Mutations in a minibinder modelled against Trypanosoma cruzi uS4

A tryptophan in a loop near the N-terminus is the most distinctive residue of this site on the Trypanosoma cruzi small ribosomal subunit protein uS4. Beside the loop lie helices rich in arginine and lysine.

Target sequence: MRNYNNFNRVWKAPRRPFEKERLDREMKLCGQYGLRCKREIWRVNMTLSKMRRTARLLLTLPENHPRRQLEGSAIMRRCHDYGFLEEEKDKLDYVLSLTVPDILERRLQTVVFKHGLAKSVHHARVLILQRHIAVAKQIVTIPSFIVRVSSEHHIAFADASPFGNGRPGRVKRVKRKAAKKGAAGGDDDE

Starting 65-residue binder: DEAQEFIDLVREDFGEVVPDEEGKTLYILMPDSIAKLLIPEELDYIIDVLRDATGKEVIILFYKD

Structure prediction before any mutation:
Amino acid sequence: MRNYNNFNRVWKAPRRPFEKERLDREMKLCGQYGLRCKREIWRVNMTLSKMRRTARLLLTLPENHPRRQLEGSAIMRRCHDYGFLEEEKDKLDYVLSLTVPDILERRLQTVVFKHGLAKSVHHARVLILQRHIAVAKQIVTIPSFIVRVSSEHHIAFADASPFGNGRPGRVKRVKRKAAKKGAAGGDDDE
Amino acid sequence: DEAQEFIDLVREDFGEVVPDEEGKTLYILMPDSIAKLLIPEELDYIIDVLRDATGKEVIILFYKD
Repeated sequence: MRNYNNFNRVWKAPRRPFEKERLDREMKLCGQYGLRCKREIWRVNMTLSKMRRTARLLLTLPENHPRRQLEGSAIMRRCHDYGFLEEEKDKLDYVLSLTVPDILERRLQTVVFKHGLAKSVHHARVLILQRHIAVAKQIVTIPSFIVRVSSEHHIAFADASPFGNGRPGRVKRVKRKAAKKGAAGGDDDE
Repeated sequence: DEAQEFIDLVREDFGEVVPDEEGKTLYILMPDSIAKLLIPEELDYIIDVLRDATGKEVIILFYKD
């Protein structure tokens, strides 16, 4: 563009010798949530930056401004529908406090694990990629799919899957069988 | 590829992304109307991600819109 020389300000970030701290945090999150790589965290952070930008813009407007009321209600409804914020947190200011874990908790991979369909977040990712998981009877193969609060109780094994008809996966069948046996609870670690 | 994905994300939400003549530096051309809605930590994060994704230096240039 001909007007590049007319930029009035520059922002630079020197390469920091301690970037290792950010990378270490991202590696821990990848392990905790069963993410394939730190790029999945990068996508979440970019989404959060966009949400905060929108919230900050709306907060500069008068409370009765039509744009603030309309777009503010829309962003709050989305946050409540996806479960990023509790229903009690109904002010735009709460959007500014959202964190990466708040989003990662709503991934289909995370929800499948926490609902007990999978033994671990890693197992949940495998089940999803192998077409064993359905949301409202529709197969979803995307581990990063964001689950709505209303859809959460419609997550089940796909009917065409070997685990269909409510049967647990191989690992859960072994765990359930061991628990049914009444043995010393030696399977509580898997 | 994956680098292009993050360039496209920045273009969509933050500003145009252009290389220098040698292709060693990426400039993010960010209008002031967007820049004032971001905090320093967010600006640094955008730079860090593009650096890691592309292997290039990244500099943000602000302009009045």

All structures and binding effects here are model predictions, and experiments might show otherwise. Each mutant is built on and compared with the reference, the best design up to that point.

L29R with A53K pushes predicted binding sharply downward. In the reference, binder L29 rests against target Y4 and F7, while binder A53 grazes target W42. The mutant has no reliable pose. Long cationic side chains may suit neither these aromatic neighbours nor so basic a target.

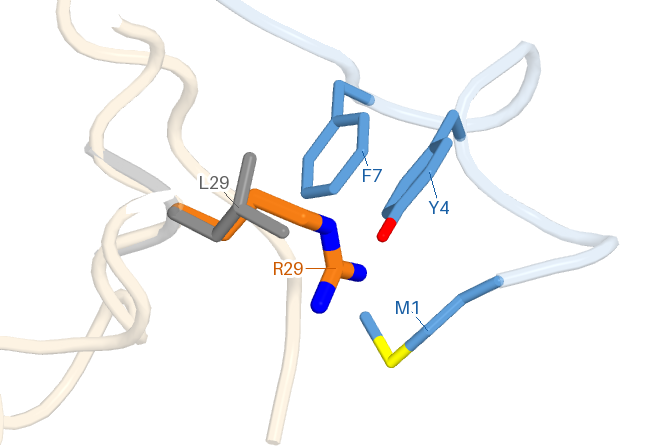
L29R, overlaid on the reference pose, with target M1, Y4 and F7; in the close-ups, old side chains are gray, new ones orange and target residues blue. In every panel, a dashed line is a polar contact in that particular model; some don't hold up in repeat predictions, and the text doesn't count them.

The D48W and R51E mutant is probably indistinguishable from the reference in predicted binding. Binder W48 gives up the aspartate's salt bridge to target R22 and lies against target A13, P14 and R16. Binder E51 trades a hydrogen bond to the target A13 backbone for a salt bridge to R16. Gains and losses may cancel, and the reference stays.

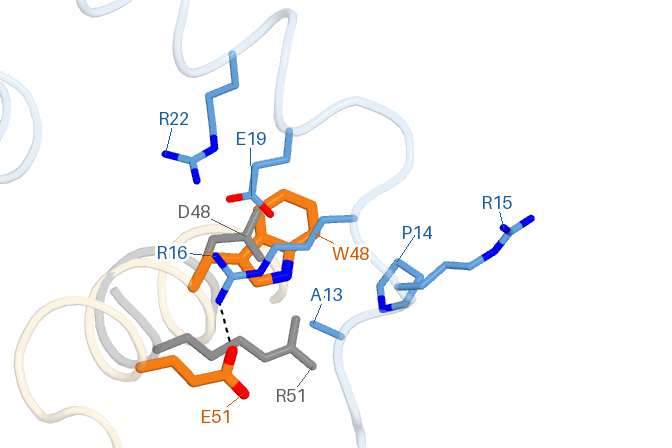
D48W and R51E with target A13, P14, R15, R16, E19 and R22.

Given D44N and L61Q, the model expects improved binding. Binder N44 keeps the hydrogen bond to target W11, and binder Q61 touches target F7 and V10 as the leucine did. Nearby, binder I59 and F62 gain contact with V10, while binder L29 and Y63 leave F7. The strand seems to settle differently, though the contacts do not clearly explain the gain. Both mutations enter the reference.

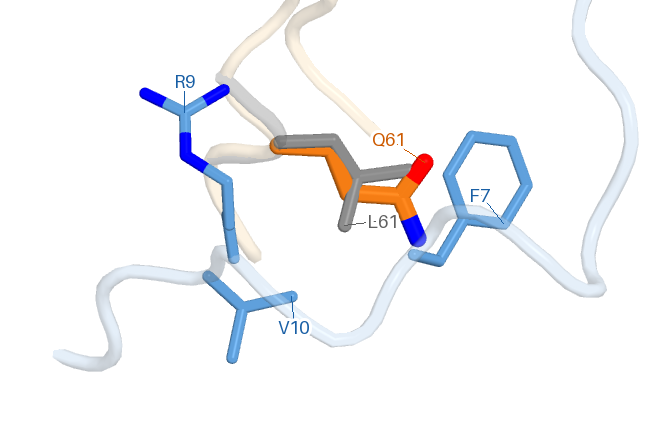
L61Q with target F7, R9 and V10.

Predicted binding after L37D and N44D is greatly reduced. Binder D37 retains a backbone hydrogen bond to target R56 but loses the leucine's packing against target R53, R56 and L57. Binder D44 still bonds to target W11 but leaves A13. Since the starting design also has D44, the lost leucine is the likelier cause: even beside arginines, nonpolar contact can be worth more than an opposite charge.

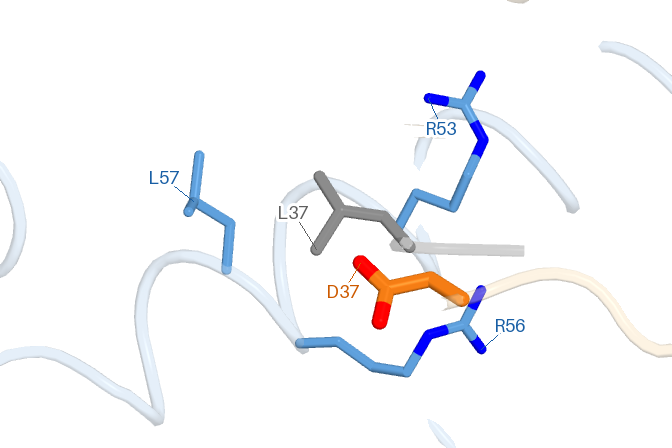
L37D with target R53, R56 and L57.

The binder with I34V and I46E is predicted to be a much weaker hit than the reference. Binder I34 only brushes target R53, whereas binder I46 sits against target M46. The model cannot place the mutant with confidence. Burying a carboxylate against methionine is a plausible cost, although I34V may contribute.

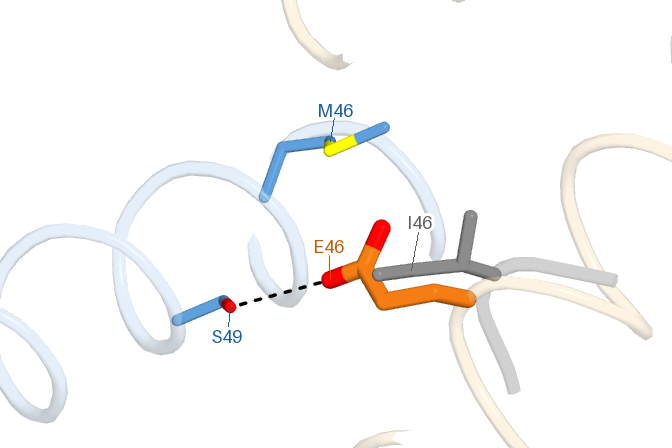
I46E with target M46 and S49.

D13H with Q61K drives modelled binding far down. In the reference, binder D13 forms a salt bridge with target K50, and binder Q61 lies against target F7 and V10. No dependable pose remains. The pair removes a complementary charge and puts a positive one near target R9, and either could be responsible.

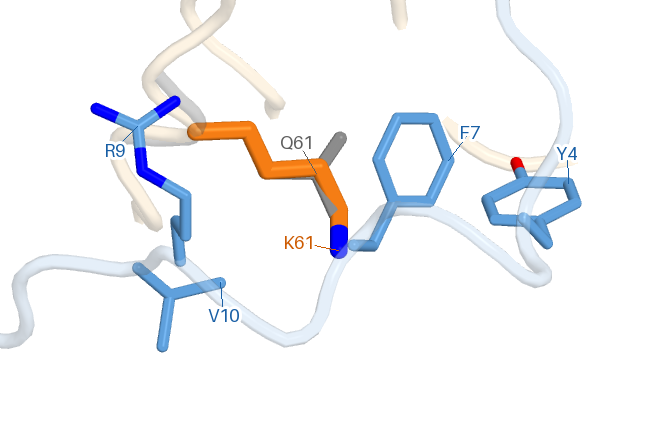
Q61K, overlaid on the reference pose, with target Y4, F7, R9 and V10.

The D32W, P40M and V49W mutant is predicted to bind far more loosely than the reference. These mutations replace the binder's salt-bridge partner for target R9, its proline against target W11 and its valine against target W42. The resulting pose is too uncertain to interpret. Each new side chain is larger, so crowding is one possible explanation.

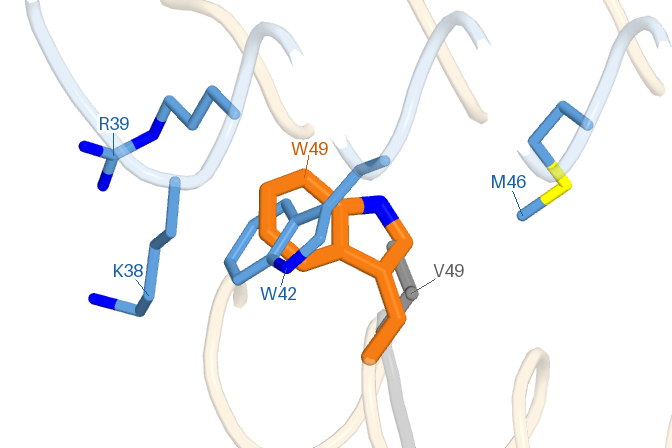
V49W, overlaid on the reference pose, with target K38, R39, W42 and M46.

Given L37I and I59D, the model expects greatly diminished binding. In the reference, binder L37 fits against target R53, R56 and L57, and binder I59 against target V10 and K12. The mutant finds no convincing pose. Aspartate removes nonpolar surface and favors strands poorly, while isoleucine branches closer to the backbone than leucine, so either change may spoil the fit.

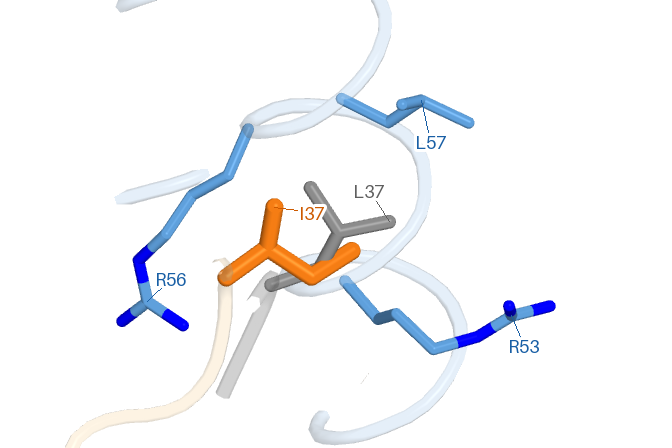
L37I with target R53, R56 and L57.

Predicted binding after F6Y, Q61V and Y63Q is essentially unchanged. Binder Y6 keeps target R39 and W42 but loses R43, and binder V61 keeps target F7 but loses V10. Binder position 63 remains marginal, and binder E5 gains a salt bridge to target R39. These positions appear to allow some variation, and the reference is retained.

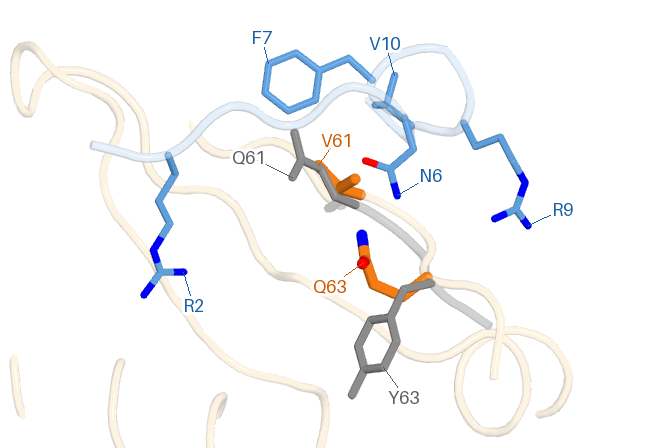
Q61V and Y63Q with target R2, N6, F7, R9 and V10.

The binder with E42D and V49A is a far weaker predicted hit. In the reference, binder E42 forms salt bridges with target R52 and R56, and binder V49 touches target W42. The mutant's placement is unreliable. Both side chains become shorter and may fail to reach their partners.

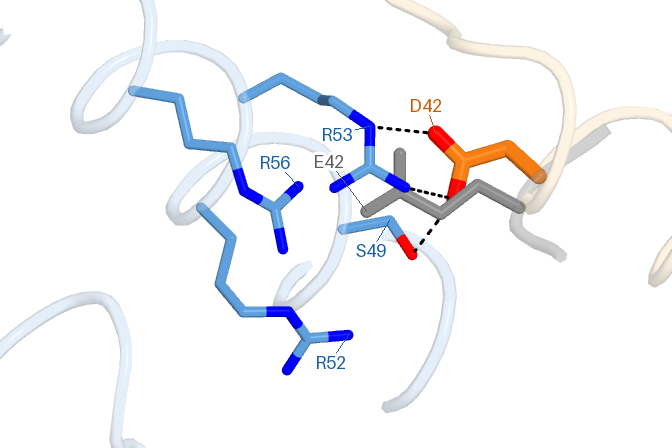
E42D with target S49, R52, R53 and R56.

D13L with R51K lowers predicted binding substantially. Binder L13 touches target M46 and K50 but cannot form the aspartate's salt bridge to K50. Binder K51 loses the arginine's hydrogen bond to the target A13 backbone and finds no steady partner. The pose shifts, perhaps because these polar links help to position the binder.

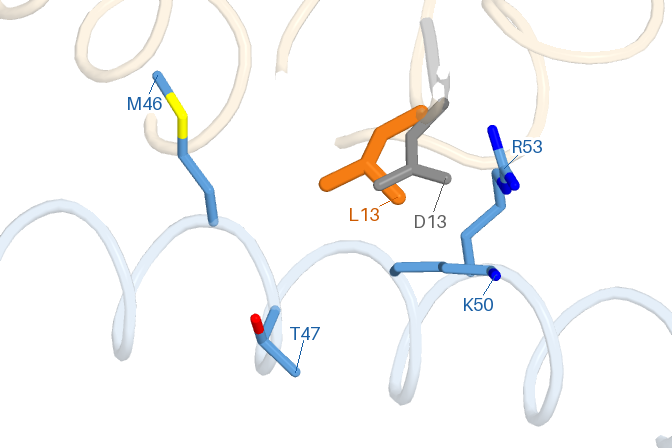
D13L with target M46, T47, K50 and R53.

The D48W and F62L mutant probably binds more tightly than the reference, according to the model. Binder W48 exchanges the salt bridge to target R22 for packing against target A13, P14, F18, E19 and R22, and hydrogen-bonds to the P14 backbone. Binder R51 gains a salt bridge to E19. Binder L62 keeps its backbone pairing with target R9 but loses V10 and W11.

The broad tryptophan contact is the likely source of the gain. D48W brought no net benefit alongside R51E, so its value seems to depend on its surroundings. This mutant becomes the reference.

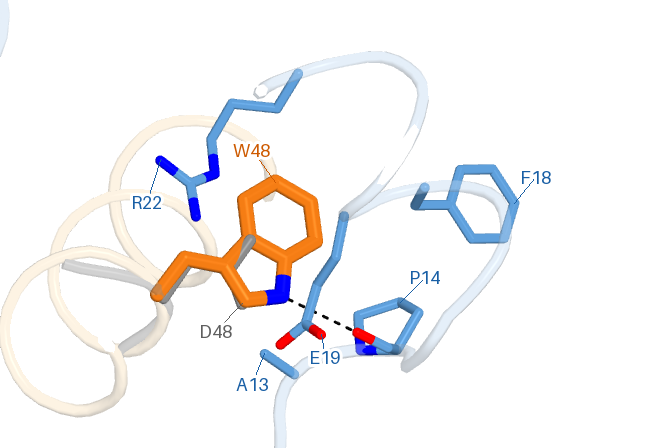
D48W with target A13, P14, F18, E19 and R22.

Given I39T and N44D, the model expects roughly unaltered binding. Binder position 39 remains at the fringe of target R56, and binder D44, like the asparagine, hydrogen-bonds to target W11 and touches A13. Either residue thus appears to serve at position 44, which points back to L61Q for the gain it shared with D44N. The reference keeps I39 and N44.

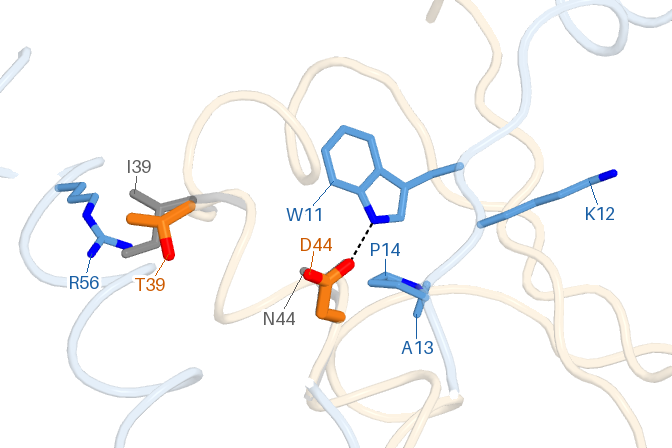
N44D and I39T with target W11, K12, A13, P14 and R56.

Expected binding after L38K and I60P is severely reduced. In the reference, binder L38 lies against target R53, and binder I60 both touches target W11 and pairs with its backbone. The model gives no trustworthy pose for the mutant. Proline lacks an amide hydrogen and can disrupt strand pairing, while lysine may be repelled by R53.

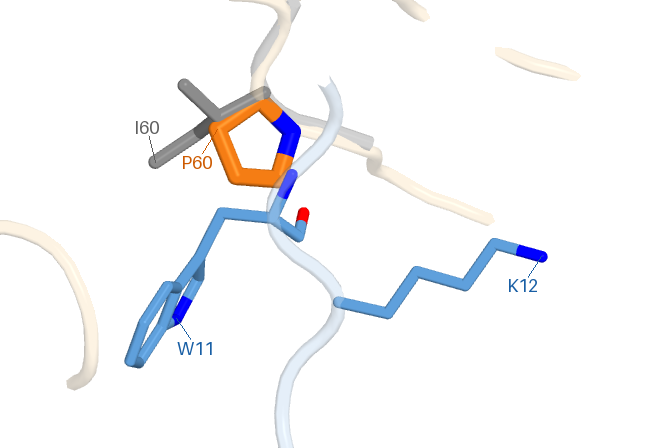
I60P, overlaid on the reference pose, with target W11 and K12.

The binder with E42M and Q61Y is modelled as a much weaker hit. Binder M42 touches target S49 but forfeits the salt bridges to target R52 and R56. Binder Y61 lies against target F7 and V10 without the glutamine's hydrogen bond to the F7 backbone, and binder I59 loses target V10 and K12. The missing charge is a likely cost, and the bulky ring may also displace the strand.

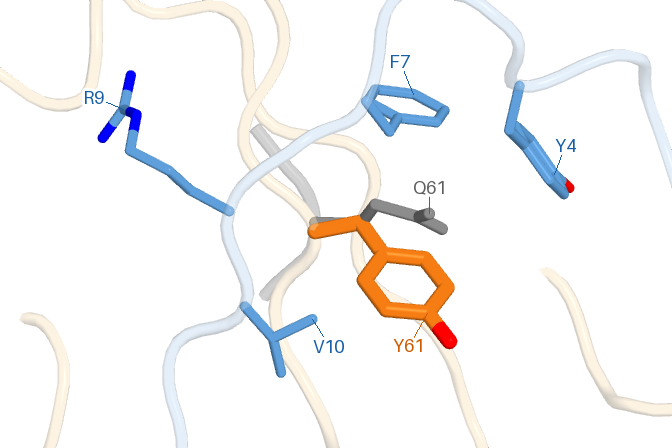
Q61Y with target Y4, F7, R9 and V10.

Together, E2N, Y45I and I47V push predicted binding downward. Binder N2 loses the salt bridge to target R39. Binder I45 still touches target N45 but lacks the tyrosine's hydrogen bonds to target E26 and N45 and its packing against R22 and W42. Binder V47 keeps target A13 but loses W11 and K12. Each mutation thins the interface, so none can be singled out.

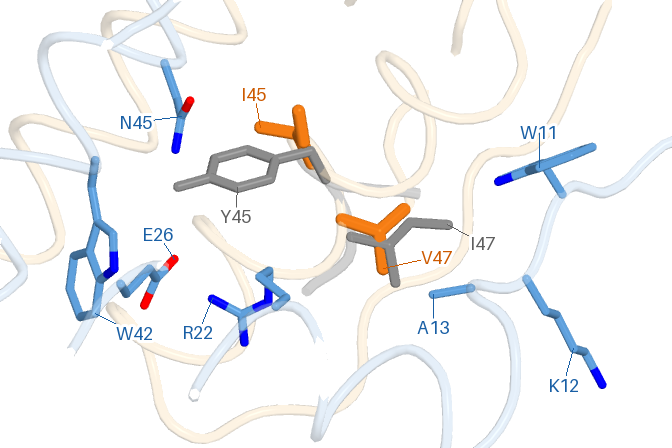
Y45I and I47V with target W11, K12, A13, R22, E26, W42 and N45.

The L29F and E42D mutant is probably looser than the reference in the model. Binder F29 reaches target F7, where the leucine no longer has a steady contact. Binder D42 keeps the salt bridge to target R52 and hydrogen-bonds to S49, but loses R56. Together with the earlier mutants at position 42, this suggests that glutamate's length matters as well as its charge.

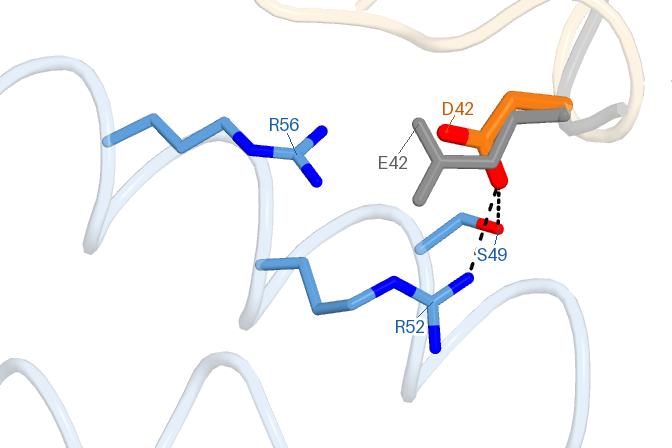
E42D with target S49, R52 and R56.

Given L9V, R51K and L62F, the model expects stronger binding. Binder V9 settles against target M46, which the leucine only grazed, and binder V49 also gains M46 as binder F14 loses it. Binder K51 keeps the salt bridge to target E19, and the restored binder F62 regains target W11. Better packing at M46 and W11 may explain the gain. The tolerance of K51 here also suggests that D13L caused the earlier loss, although the background differs. All of these mutations are kept.

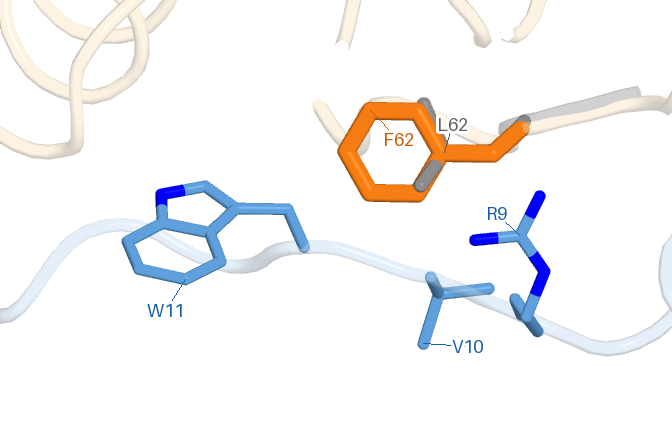
L62F with target R9, V10 and W11.

This last mutant is the best design overall, with a confidently modelled interface and much better predicted binding than the start. It carries L9V, D44N, D48W, R51K and L61Q.

Final binder: DEAQEFIDVVREDFGEVVPDEEGKTLYILMPDSIAKLLIPEELNYIIWVLKDATGKEVIIQFYKD

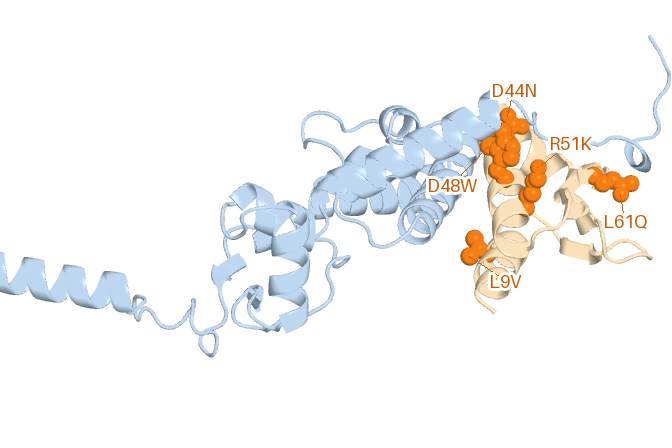
The final complex, with the target pale blue, the binder pale orange and side chains that differ from the start shown as orange spheres.

The predictions favor a binder that surrounds target W11 with nonpolar side chains, here P40, L43, I47, I60 and F62, and offers it a hydrogen bond from asparagine or aspartate at position 44. Binder positions 60 and 62 also pair with the target loop's backbone. Glutamine is favored at position 61, with valine tolerated. Along binder helix 3, the models prefer tryptophan at 48 against target P14 and F18, with a basic residue at 51 near target E19, and tyrosine at 45 to reach target E26 and N45. Compact nonpolar residues at binder positions 9, 46 and 49 cover target M46, and binder V49 and F6 meet target W42.

On the target's basic helix, the predictions favor both charge pairing and packing: binder D13 for target K50, a full-length E42 for target R52 and R56, and L37 against target R53, R56 and L57. They disfavor removing or shortening these acids, placing charges at nonpolar contacts, introducing proline into the pairing strand, and adding bulk at binder positions 49 or 61. Because the mutations are tested in groups, each of these single-position preferences remains an inference.